# Fitting an antibody Fv to a HicA family toxin

This site asks a binder to handle charge and grease side by side. Its strands present arginines next to valine, isoleucine and tryptophan, while an adjoining loop carries a glutamate, a glycine with exposed backbone, and another arginine. The target is a HicA family addiction module toxin from Chloroflexota, possibly a single domain of it. All structures and binding effects described here are computed, and none has been measured.

Target sequence: MTQKMPSLKPSEIIRALEKAGYRVVRHTGSHAILWKEGITRPIPVPVHPGELKRDLLSKIFKEAGFTEDQFLLFL

Starting Fv: VH: EVQLVESGGGLIQPGGSLRLSCAASGFTFSSKSISWVRQAPGKGLEWVSVIDTGGKPYYADSVKGRFTISRDNSKNTLYLQMSSLRAEDTAVYYCARISVADDSYWGQGTMVTVSS VL: DIQMTQSPFTLSASVGDRVTITCRASQSEFGLFNWYQQKPGKAPKLLIYATDNRASGVPSRFSGSESGTDFTLTISSLQPEDFATYYCQQFNDLPYTFGQGTKVEIK

This is the structural model for those sequences.
């Protein structure tokens, strides 16, 4: 069964990435910076009130190495 | 104890080929991304290449198409195959585990000299 | 590519001096910078990771910080063993890039 990607807040995206083995390693005021062992670059997640635009959400989970369906498993 | 030991350096003529090895011990090699970083005599550090845990390689523009990074997780060994070598490739080559945590480690390097 | 501008290139100082070395990244939204010390003929040694965390065994006189758009390494009281070359390095995006280095020399 294929589910549509819901609208997500930064905290929900961060929680999903944490379930996937990432951790927040730094905050820069406007971004939480996530990383896990074995990747080659960290993943910045913007931290603001409200939900992320779908294009930015798509960029984030693709940078984390997931298809949309794979990322949904961590929500 | 974490160790990274480079080997395979030497003198080679321009246009030649050379393969560097980095033997790793004291950590779970297969779970780390590992880099090659070089330093020309009297110069600064230059990142060359990294390979992730899935074996996907990444290269500095200066070496793309000439160098190939690879890993053999069964032997805990990182490789750098260098071809079409130029004088500007002359450097000490370090194998390095570079991280955002207090677990970055560097080998002592192997010297590559590209000269007629 | 993230360019790293490290200054100064050379720094002459005396034992006991406070020294500061600055790196400016061309893209300022990333805060994952490492600082390394390198002595002649040796591999670089990690001093500071993730901008402001001291590595194990590194003396407390070494510290890292952000100030506006700059990332700084500070040695609060220079010791004889601190005469070396220092490099900053960004770990935010590929290609990884290093600053040009700062050679700290005895005055």
């Amino acid at each position: 069964m294929t589910q549509k990607m819901p609208s997500l807040k930064p905290s929900e995206i961060i929680r999903a990435l944490e379930k996937a083995g990432y951790r927040v390693v730094r905050h820069t005021g406007s971004h939480a910076i996530l990383w896990k062992e074995g990747i080659t670059r960290p993943i910045p997640v913007p931290v603001h009130p409200g939900e992320l635009k779908r294009d930015l959400l798509s960029k984030i989970f693709k940078e984390a190495g997931f298809t949309e369906d794979q990322f949904l498993l961590f929500l | 104890e974490v160790q990274l030991v480079e080997s395979g350096g030497g003198l080679i003529q321009p246009g030649g080929s050379l393969r560097l090895s980095c033997a790793a011990s004291g950590f779970t090699f297969s779970s780390k991304s590992i880099s090659w970083v070089r330093q020309a005599p009297g110069k600064g550090l230059e990142w060359v290449s990294v390979i992730d845990t899935g074996g996907k390689p990444y290269y500095a523009d200066s070496v793309k198409g000439r160098f190939t990074i690879s890993r053999d997780n069964s032997k805990n060994t990182l490789y750098l195959q260098m071809s079409s070598l130029r004088a500007e490739d002359t450097a000490v080559y370090y194998c390095a585990r570079i991280s955002v945590a207090d677990d970055s480690y560097w080998g002592q390097g192997t010297m590559v000299t590209v000269s007629s | 590519d993230i360019q790293m501008t490290q200054s100064p290139f050379t720094l002459s100082a005396s034992v006991g001096d406070r020294v500061t070395i600055t790196c400016r990244a061309s893209q300022s939204e990333f805060g994952l910078f490492n600082w390394y010390q390198q002595k002649p003929g040796k591999a670089p040694k990690l001093l500071i990771y993730a901008t402001d965390n001291r590595a194990s065994g590194v003396p407390s006189r070494f510290s890292g910080s952000e100030s506006g758009t700059d990332f700084t390494l500070t040695i609060s009281s220079l010791q004889p063993e601190d005469f070396a070359t220092y490099y900053c390095q960004q770990f935010n995006d590929l290609p990884y890039t290093f600053g040009q280095g700062t050679k700290v020399e005895i005055k």

Residues are numbered sequentially along each chain, without a standard antibody scheme. Binder residues are marked heavy or light, and all others belong to the target.

At the start, the heavy chain meets loop residues E37, G38 and T40 and reaches V25 and W35 on the strands. The light chain surrounds R26, covers I33 and P42, and touches the loop at T40 and R41.

## Trial 1: light N92A and L94I

Both mutations fall in CDR-L3, where light N92 grazes R41 and P42 and light L94 only brushes T40.

Computed binding is about the same, so the starting design stays. Light A92 remains marginal, light I94 sits more firmly against T40, and light F30 picks up H31. These small additions at the rim apparently count for little.

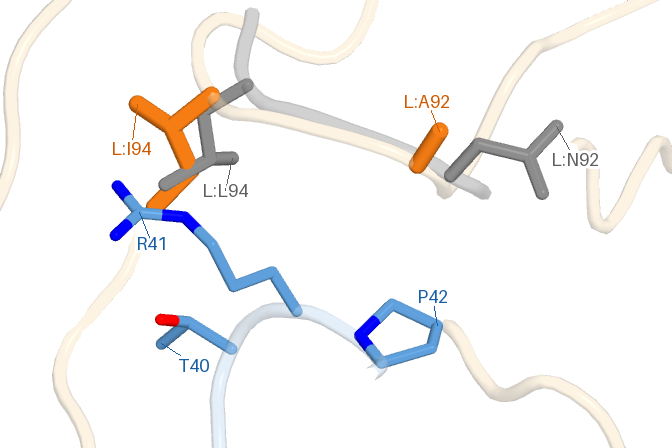
Light N92A and L94I beside T40, R41 and P42, with old side chains in gray, new ones in orange and target residues in blue. These views use one predicted model apiece and draw its polar contacts as dashes; some don't hold up in repeat predictions, and the text doesn't count them.

## Trial 2: light L32K and Y96N

Light L32, in CDR-L1, nestles among V25, R26, I33 and P42. Light Y96, in CDR-L3, hydrogen bonds to the backbone of T40.

The modelled interface deteriorates sharply, and the pair is dropped. The variant cannot be placed reliably on the target, so its contacts are unknown. Lysine would bring positive charge into a largely nonpolar patch beside R26, and asparagine may be too short to reach T40. Either mutation could be responsible.

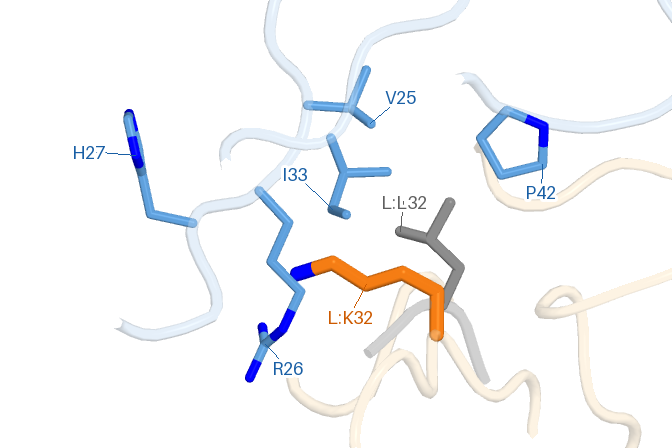
Light L32K near V25, R26, H27, I33 and P42, with the variant laid onto the earlier design's pose.

## Trial 3: heavy K32E and T53V

Heavy K32, in CDR-H1, lies along E37 and forms a salt bridge with it. Heavy T53, in CDR-H2, rests on G38.

There is no real change in computed binding, and neither mutation is kept. Heavy V53 still covers G38, but heavy E32 now faces E37 with a like charge. Light L32 also loses V25, and light A50 loses its backbone hydrogen bond to R26. That a charge reversal is tolerated suggests the salt bridge contributes little, perhaps because water screens it.

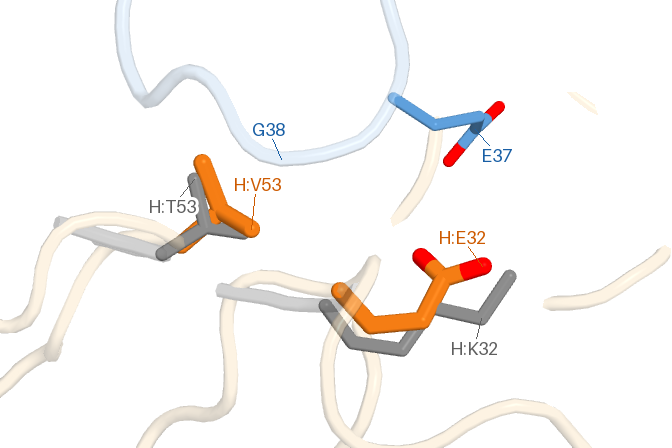
Heavy K32E and T53V with E37 and G38.

## Trial 4: light T51Y

Light T51, in CDR-L2, lies against R26 and here becomes a much larger aromatic residue.

The modelled interface holds level, leaving the starting design in place. Light Y51 also contacts R26, and light F30 gains H31. However, R26 loses its hydrogen bond to the light A50 backbone and its salt bridge with light D52. The ring may simply trade one way of holding the arginine for another.

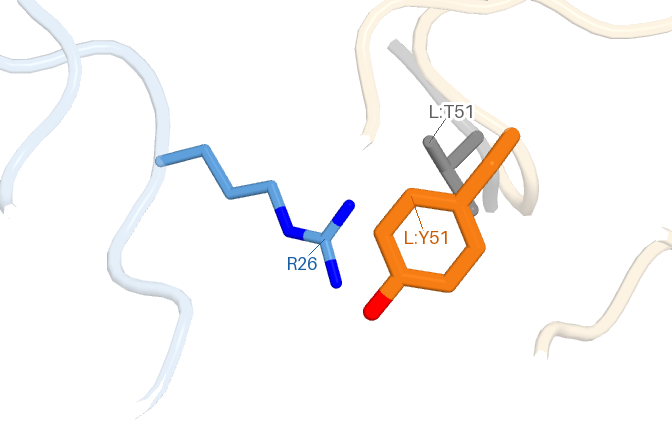
Light T51Y next to R26.

## Trial 5: heavy V100P and light T51V

Heavy V100, in CDR-H3, touches V25 and W35, while light T51 flanks R26.

Computed binding goes up, and this variant becomes the best design so far. Heavy P100 keeps W35 but gives up V25, and light V51 stays against R26. Heavy S99 now meets W35, and heavy S33 hydrogen bonds to the G38 backbone. Proline may steady the loop while offering its ring to the tryptophan, and valine may suit the aliphatic stem of the arginine. The trial does not separate these effects.

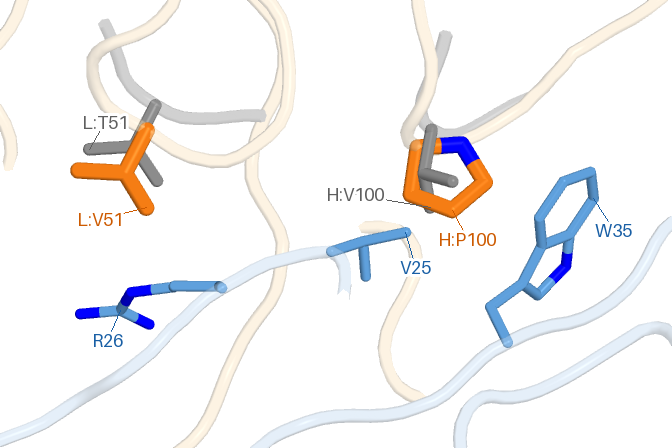
Heavy V100P and light T51V with V25, R26 and W35.

## Trial 6: light F91V and D93P

In CDR-L3, light F91 contacts W35 and T40, and light D93 forms a salt bridge with R41.

The net effect on computed binding is negligible, and the pair is not carried forward. Light V91 has no lasting contact, while light P93 leans on R41 and P42. The pose shifts: heavy S33 trades its G38 bond for hydrogen bonds to E37, the heavy A101 backbone bonds to R23, and heavy K32 leaves E37. The gains and losses plausibly cancel.

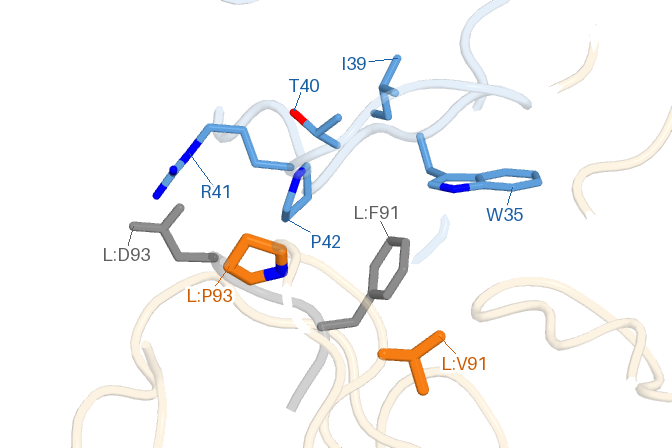
Light D93P and F91V with W35, I39, T40, R41 and P42.

## Trial 7: light N53W

Light N53, in CDR-L2, makes no consistent contact with the target and is replaced by tryptophan.

The modelled interface neither improves nor deteriorates appreciably, so asparagine stays. Light W53 also fails to engage the target, and the heavy S33 bond to G38 disappears. Added bulk seems to offer nothing where it finds no surface to cover.

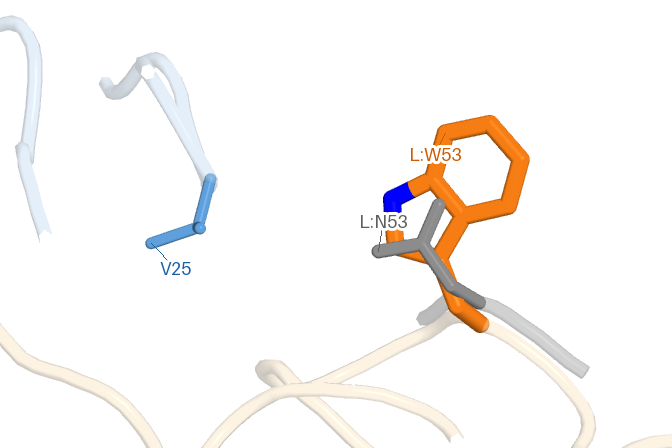
Light N53W, with V25 drawn from the target.

## Trial 8: heavy T53V and light F91L

Heavy T53 sits on G38, and the ring of light F91 touches W35 and T40.

Computed binding again stays about level, and the best design so far is unchanged. Heavy V53 has no stable contact, and light L91 merely skims P42. Together with trial 6, this suggests that the aromatic ring at light 91 is dispensable despite touching the tryptophan.

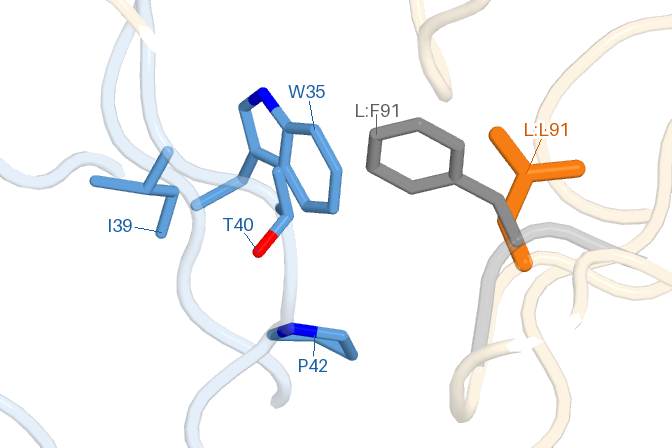
Light F91L with W35, I39, T40 and P42.

## Trial 9: heavy K32Y

Heavy K32, which lies along E37 and pairs with its charge, becomes tyrosine.

The modelled interface improves, and the mutation joins the best design so far. Heavy Y32 keeps the contact with E37 without a salt bridge. As this is the only mutation, the gain belongs to it. A broad, rigid ring may cover the glutamate better than a flexible lysine does, which fits the indifference to charge seen in trial 3.

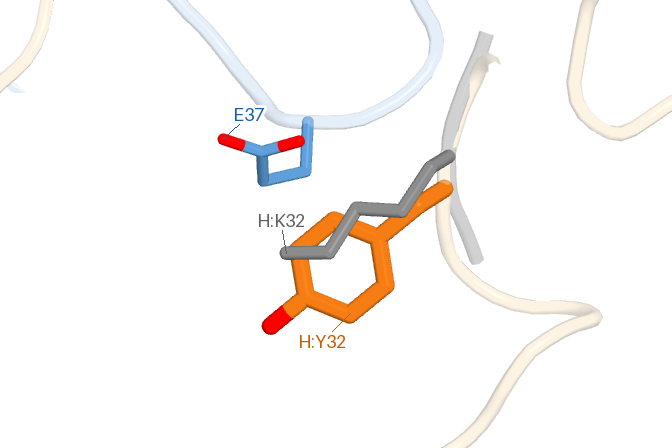
Heavy K32Y beside E37.

## Trial 10: light F30N and V51T

Light F30, in CDR-L1, spreads over H31, I33 and P44. Light V51, against R26, returns to threonine.

Computed binding hardly moves, and neither mutation is adopted. Light N30 contacts I33 and P42 and makes a backbone hydrogen bond to R26, while light T51 still touches that arginine. Heavy D103 also loses its like-charge approach to E37. The tolerated reversion hints that proline mattered more in trial 5, although light N30 could be masking a loss.

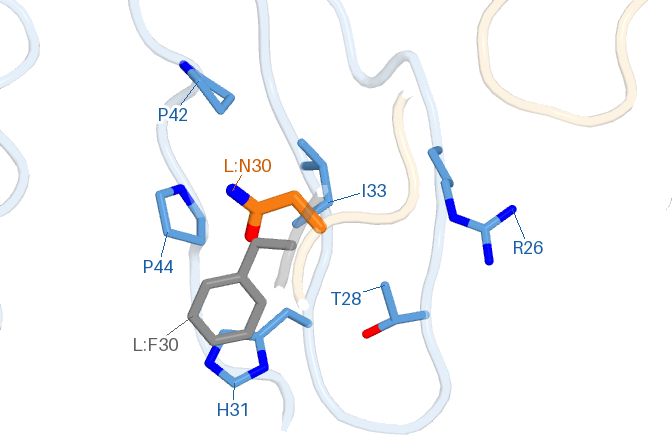
Light F30N among R26, T28, H31, I33, P42 and P44.

## Trial 11: heavy Y32N and P100I

Heavy Y32 covers E37, and heavy P100 rests against W35.

This time computed binding goes down, so tyrosine and proline both stay. Heavy N32 only grazes E37 and G38, whereas heavy I100 maintains contact with W35. Reduced coverage of the glutamate is a likely contributor, and a looser CDR-H3 may be another, but neither is isolated.

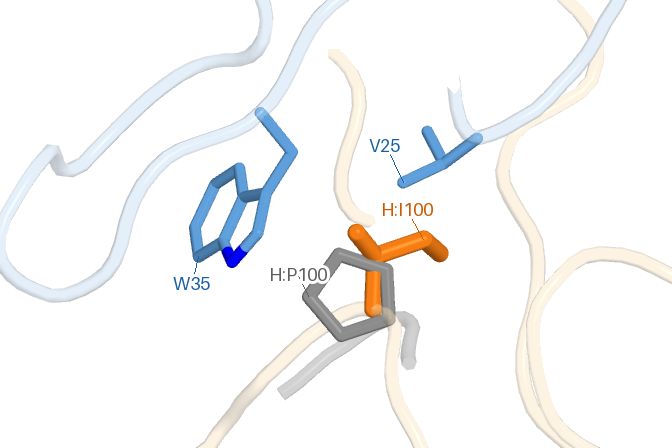
Heavy P100I with V25 and W35.

## Trial 12: heavy D52I and light F30I

Heavy D52, in CDR-H2, makes only glancing contact with G38 and T40. Light F30 lies over H31, I33 and P44.

The modelled interface improves, and both mutations enter the best design so far. Heavy I52 settles onto G38, while light I30 gives up the phenylalanine's contacts and just brushes R26. Heavy S33 hydrogen bonds to E37, including through backbone, and the heavy A101 backbone bonds to R23. Heavy D103 no longer crowds E37.

A nonpolar side chain probably covers glycine more cheaply than an aspartate that must shed water, and the smaller light 30 may let the Fv reseat. Credit cannot be divided between them. The same new hydrogen bonds appeared in trial 6 without a net gain, so they are unlikely to be the whole explanation.

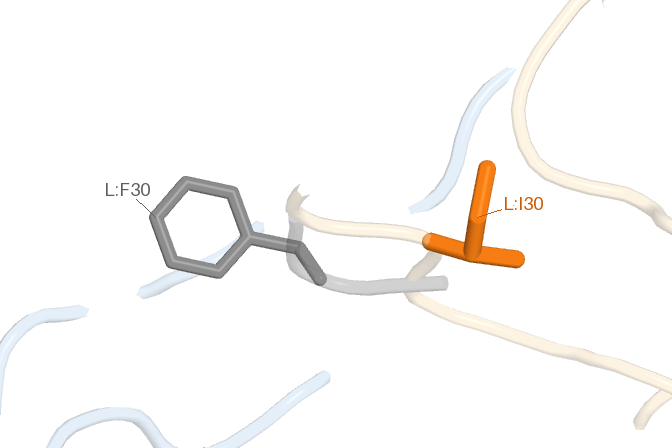
Light F30I, with the old binder laid onto the new pose and no target residue close enough to be drawn.

## Trial 13: heavy P100V and light Y96K

Heavy P100, on W35, reverts to valine. Light Y96 both lies against T40 and hydrogen bonds to its backbone.

Computed binding drops, and the variant is set aside. Heavy V100 reaches V25 and W35, and light F91 touches W35, but heavy A101 loses R23, V25 and W35. Light K96 preserves the hydrogen bond without the ring's packing. The cost could come from a rearranged CDR-H3, from poorer coverage of T40, or from both.

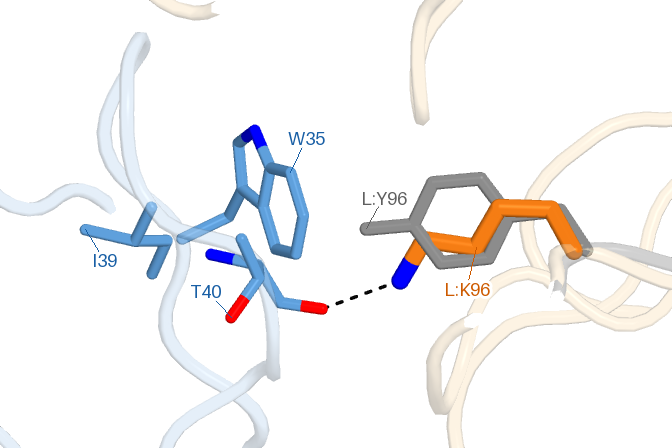
Light Y96K with W35, I39 and T40.

## Trial 14: heavy P100A and light L94Y

Heavy P100 contacts W35, and light L94 now sits against T40.

The modelled interface deteriorates greatly, and neither mutation survives. Heavy A100 touches V25 and W35, light Y94 hydrogen bonds to T40 and contacts both it and R41, and the light I30 backbone bonds to R26. Meanwhile heavy Y58 loses T40, and heavy A101 loses R23 and V25. The new tyrosine may displace heavy Y58, while removing proline may again unsettle CDR-H3.

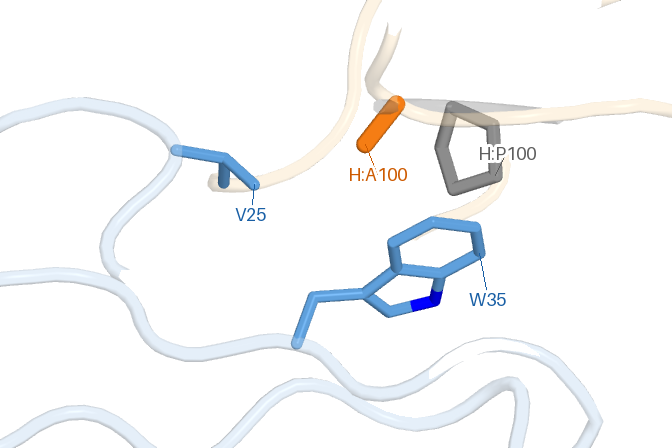
Heavy P100A with V25 and W35.

## Trial 15: light A50D

Light A50, in CDR-L2, makes only slight contact with V25 and R26 and is replaced by aspartate.

Computed binding goes down steeply, so alanine is retained. Light D50 does form a salt bridge with R26, but the pose shifts and heavy A101 loses R23, V25 and W35. This single mutation apparently wins a local charge pair at the expense of the fit across the strands.

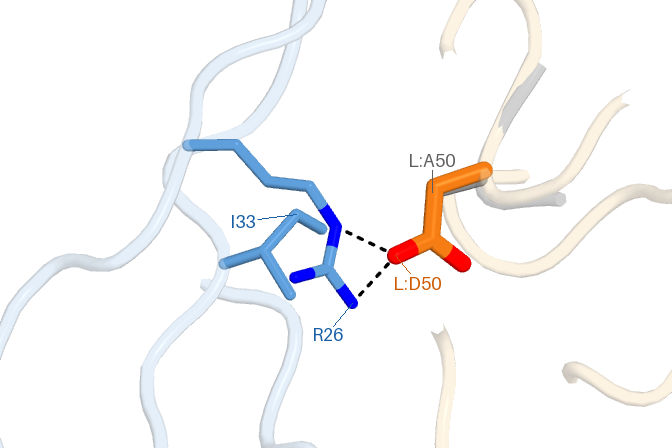
Light A50D near R26 and I33, with the old binder laid onto the new pose.

## The resulting design

The best design overall comes from trial 12 and carries heavy K32Y, D52I and V100P with light F30I and T51V. Its computed binding is far better than that of the start, and its interface is predicted with confidence.

Final Fv: VH: EVQLVESGGGLIQPGGSLRLSCAASGFTFSSYSISWVRQAPGKGLEWVSVIITGGKPYYADSVKGRFTISRDNSKNTLYLQMSSLRAEDTAVYYCARISPADDSYWGQGTMVTVSS VL: DIQMTQSPFTLSASVGDRVTITCRASQSEIGLFNWYQQKPGKAPKLLIYAVDNRASGVPSRFSGSESGTDFTLTISSLQPEDFATYYCQQFNDLPYTFGQGTKVEIK

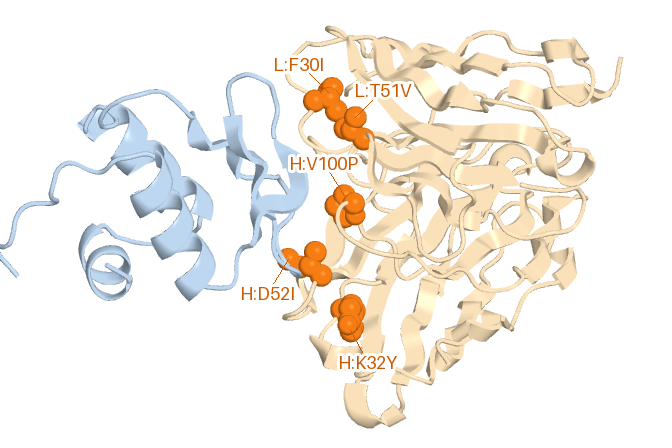
The whole final complex, with the target in pale blue, the binder in pale orange and side chains that differ from the start as orange spheres.

## What this target wants

On the strands, the predictions favor compact nonpolar side chains. Heavy P100 meets W35, and heavy A101 covers V25 and W35 while its backbone bonds to R23. Every variant that replaces the proline fares worse, though each carries a second mutation. Light L32 spans V25, R26, I33, W35 and P42 and is best left hydrophobic. R26 is also held by the light G31 backbone, light V51 and a salt bridge from framework residue light E66.

Along the loop, the predictions favor close coverage supported by hydrogen bonds. E37 suits an aromatic ring at heavy 32, with the small polar heavy S33 alongside. G38 takes the branched heavy I52 and T53. T40 is enclosed by heavy Y58, light L94 and light Y96, whose ring and hydrogen bond both engage it. Light D93 pairs with R41, although that pairing appears replaceable.

The models argue against aspartate at light 50 and, less certainly, against lysine at light 32 or 96, asparagine at heavy 32 or light 96, and tyrosine at light 94. Extra bulk at light 51 or 53 brings no predicted benefit. Above all, they favor preserving the seating of CDR-H3 on the strands over adding a salt bridge that disturbs it.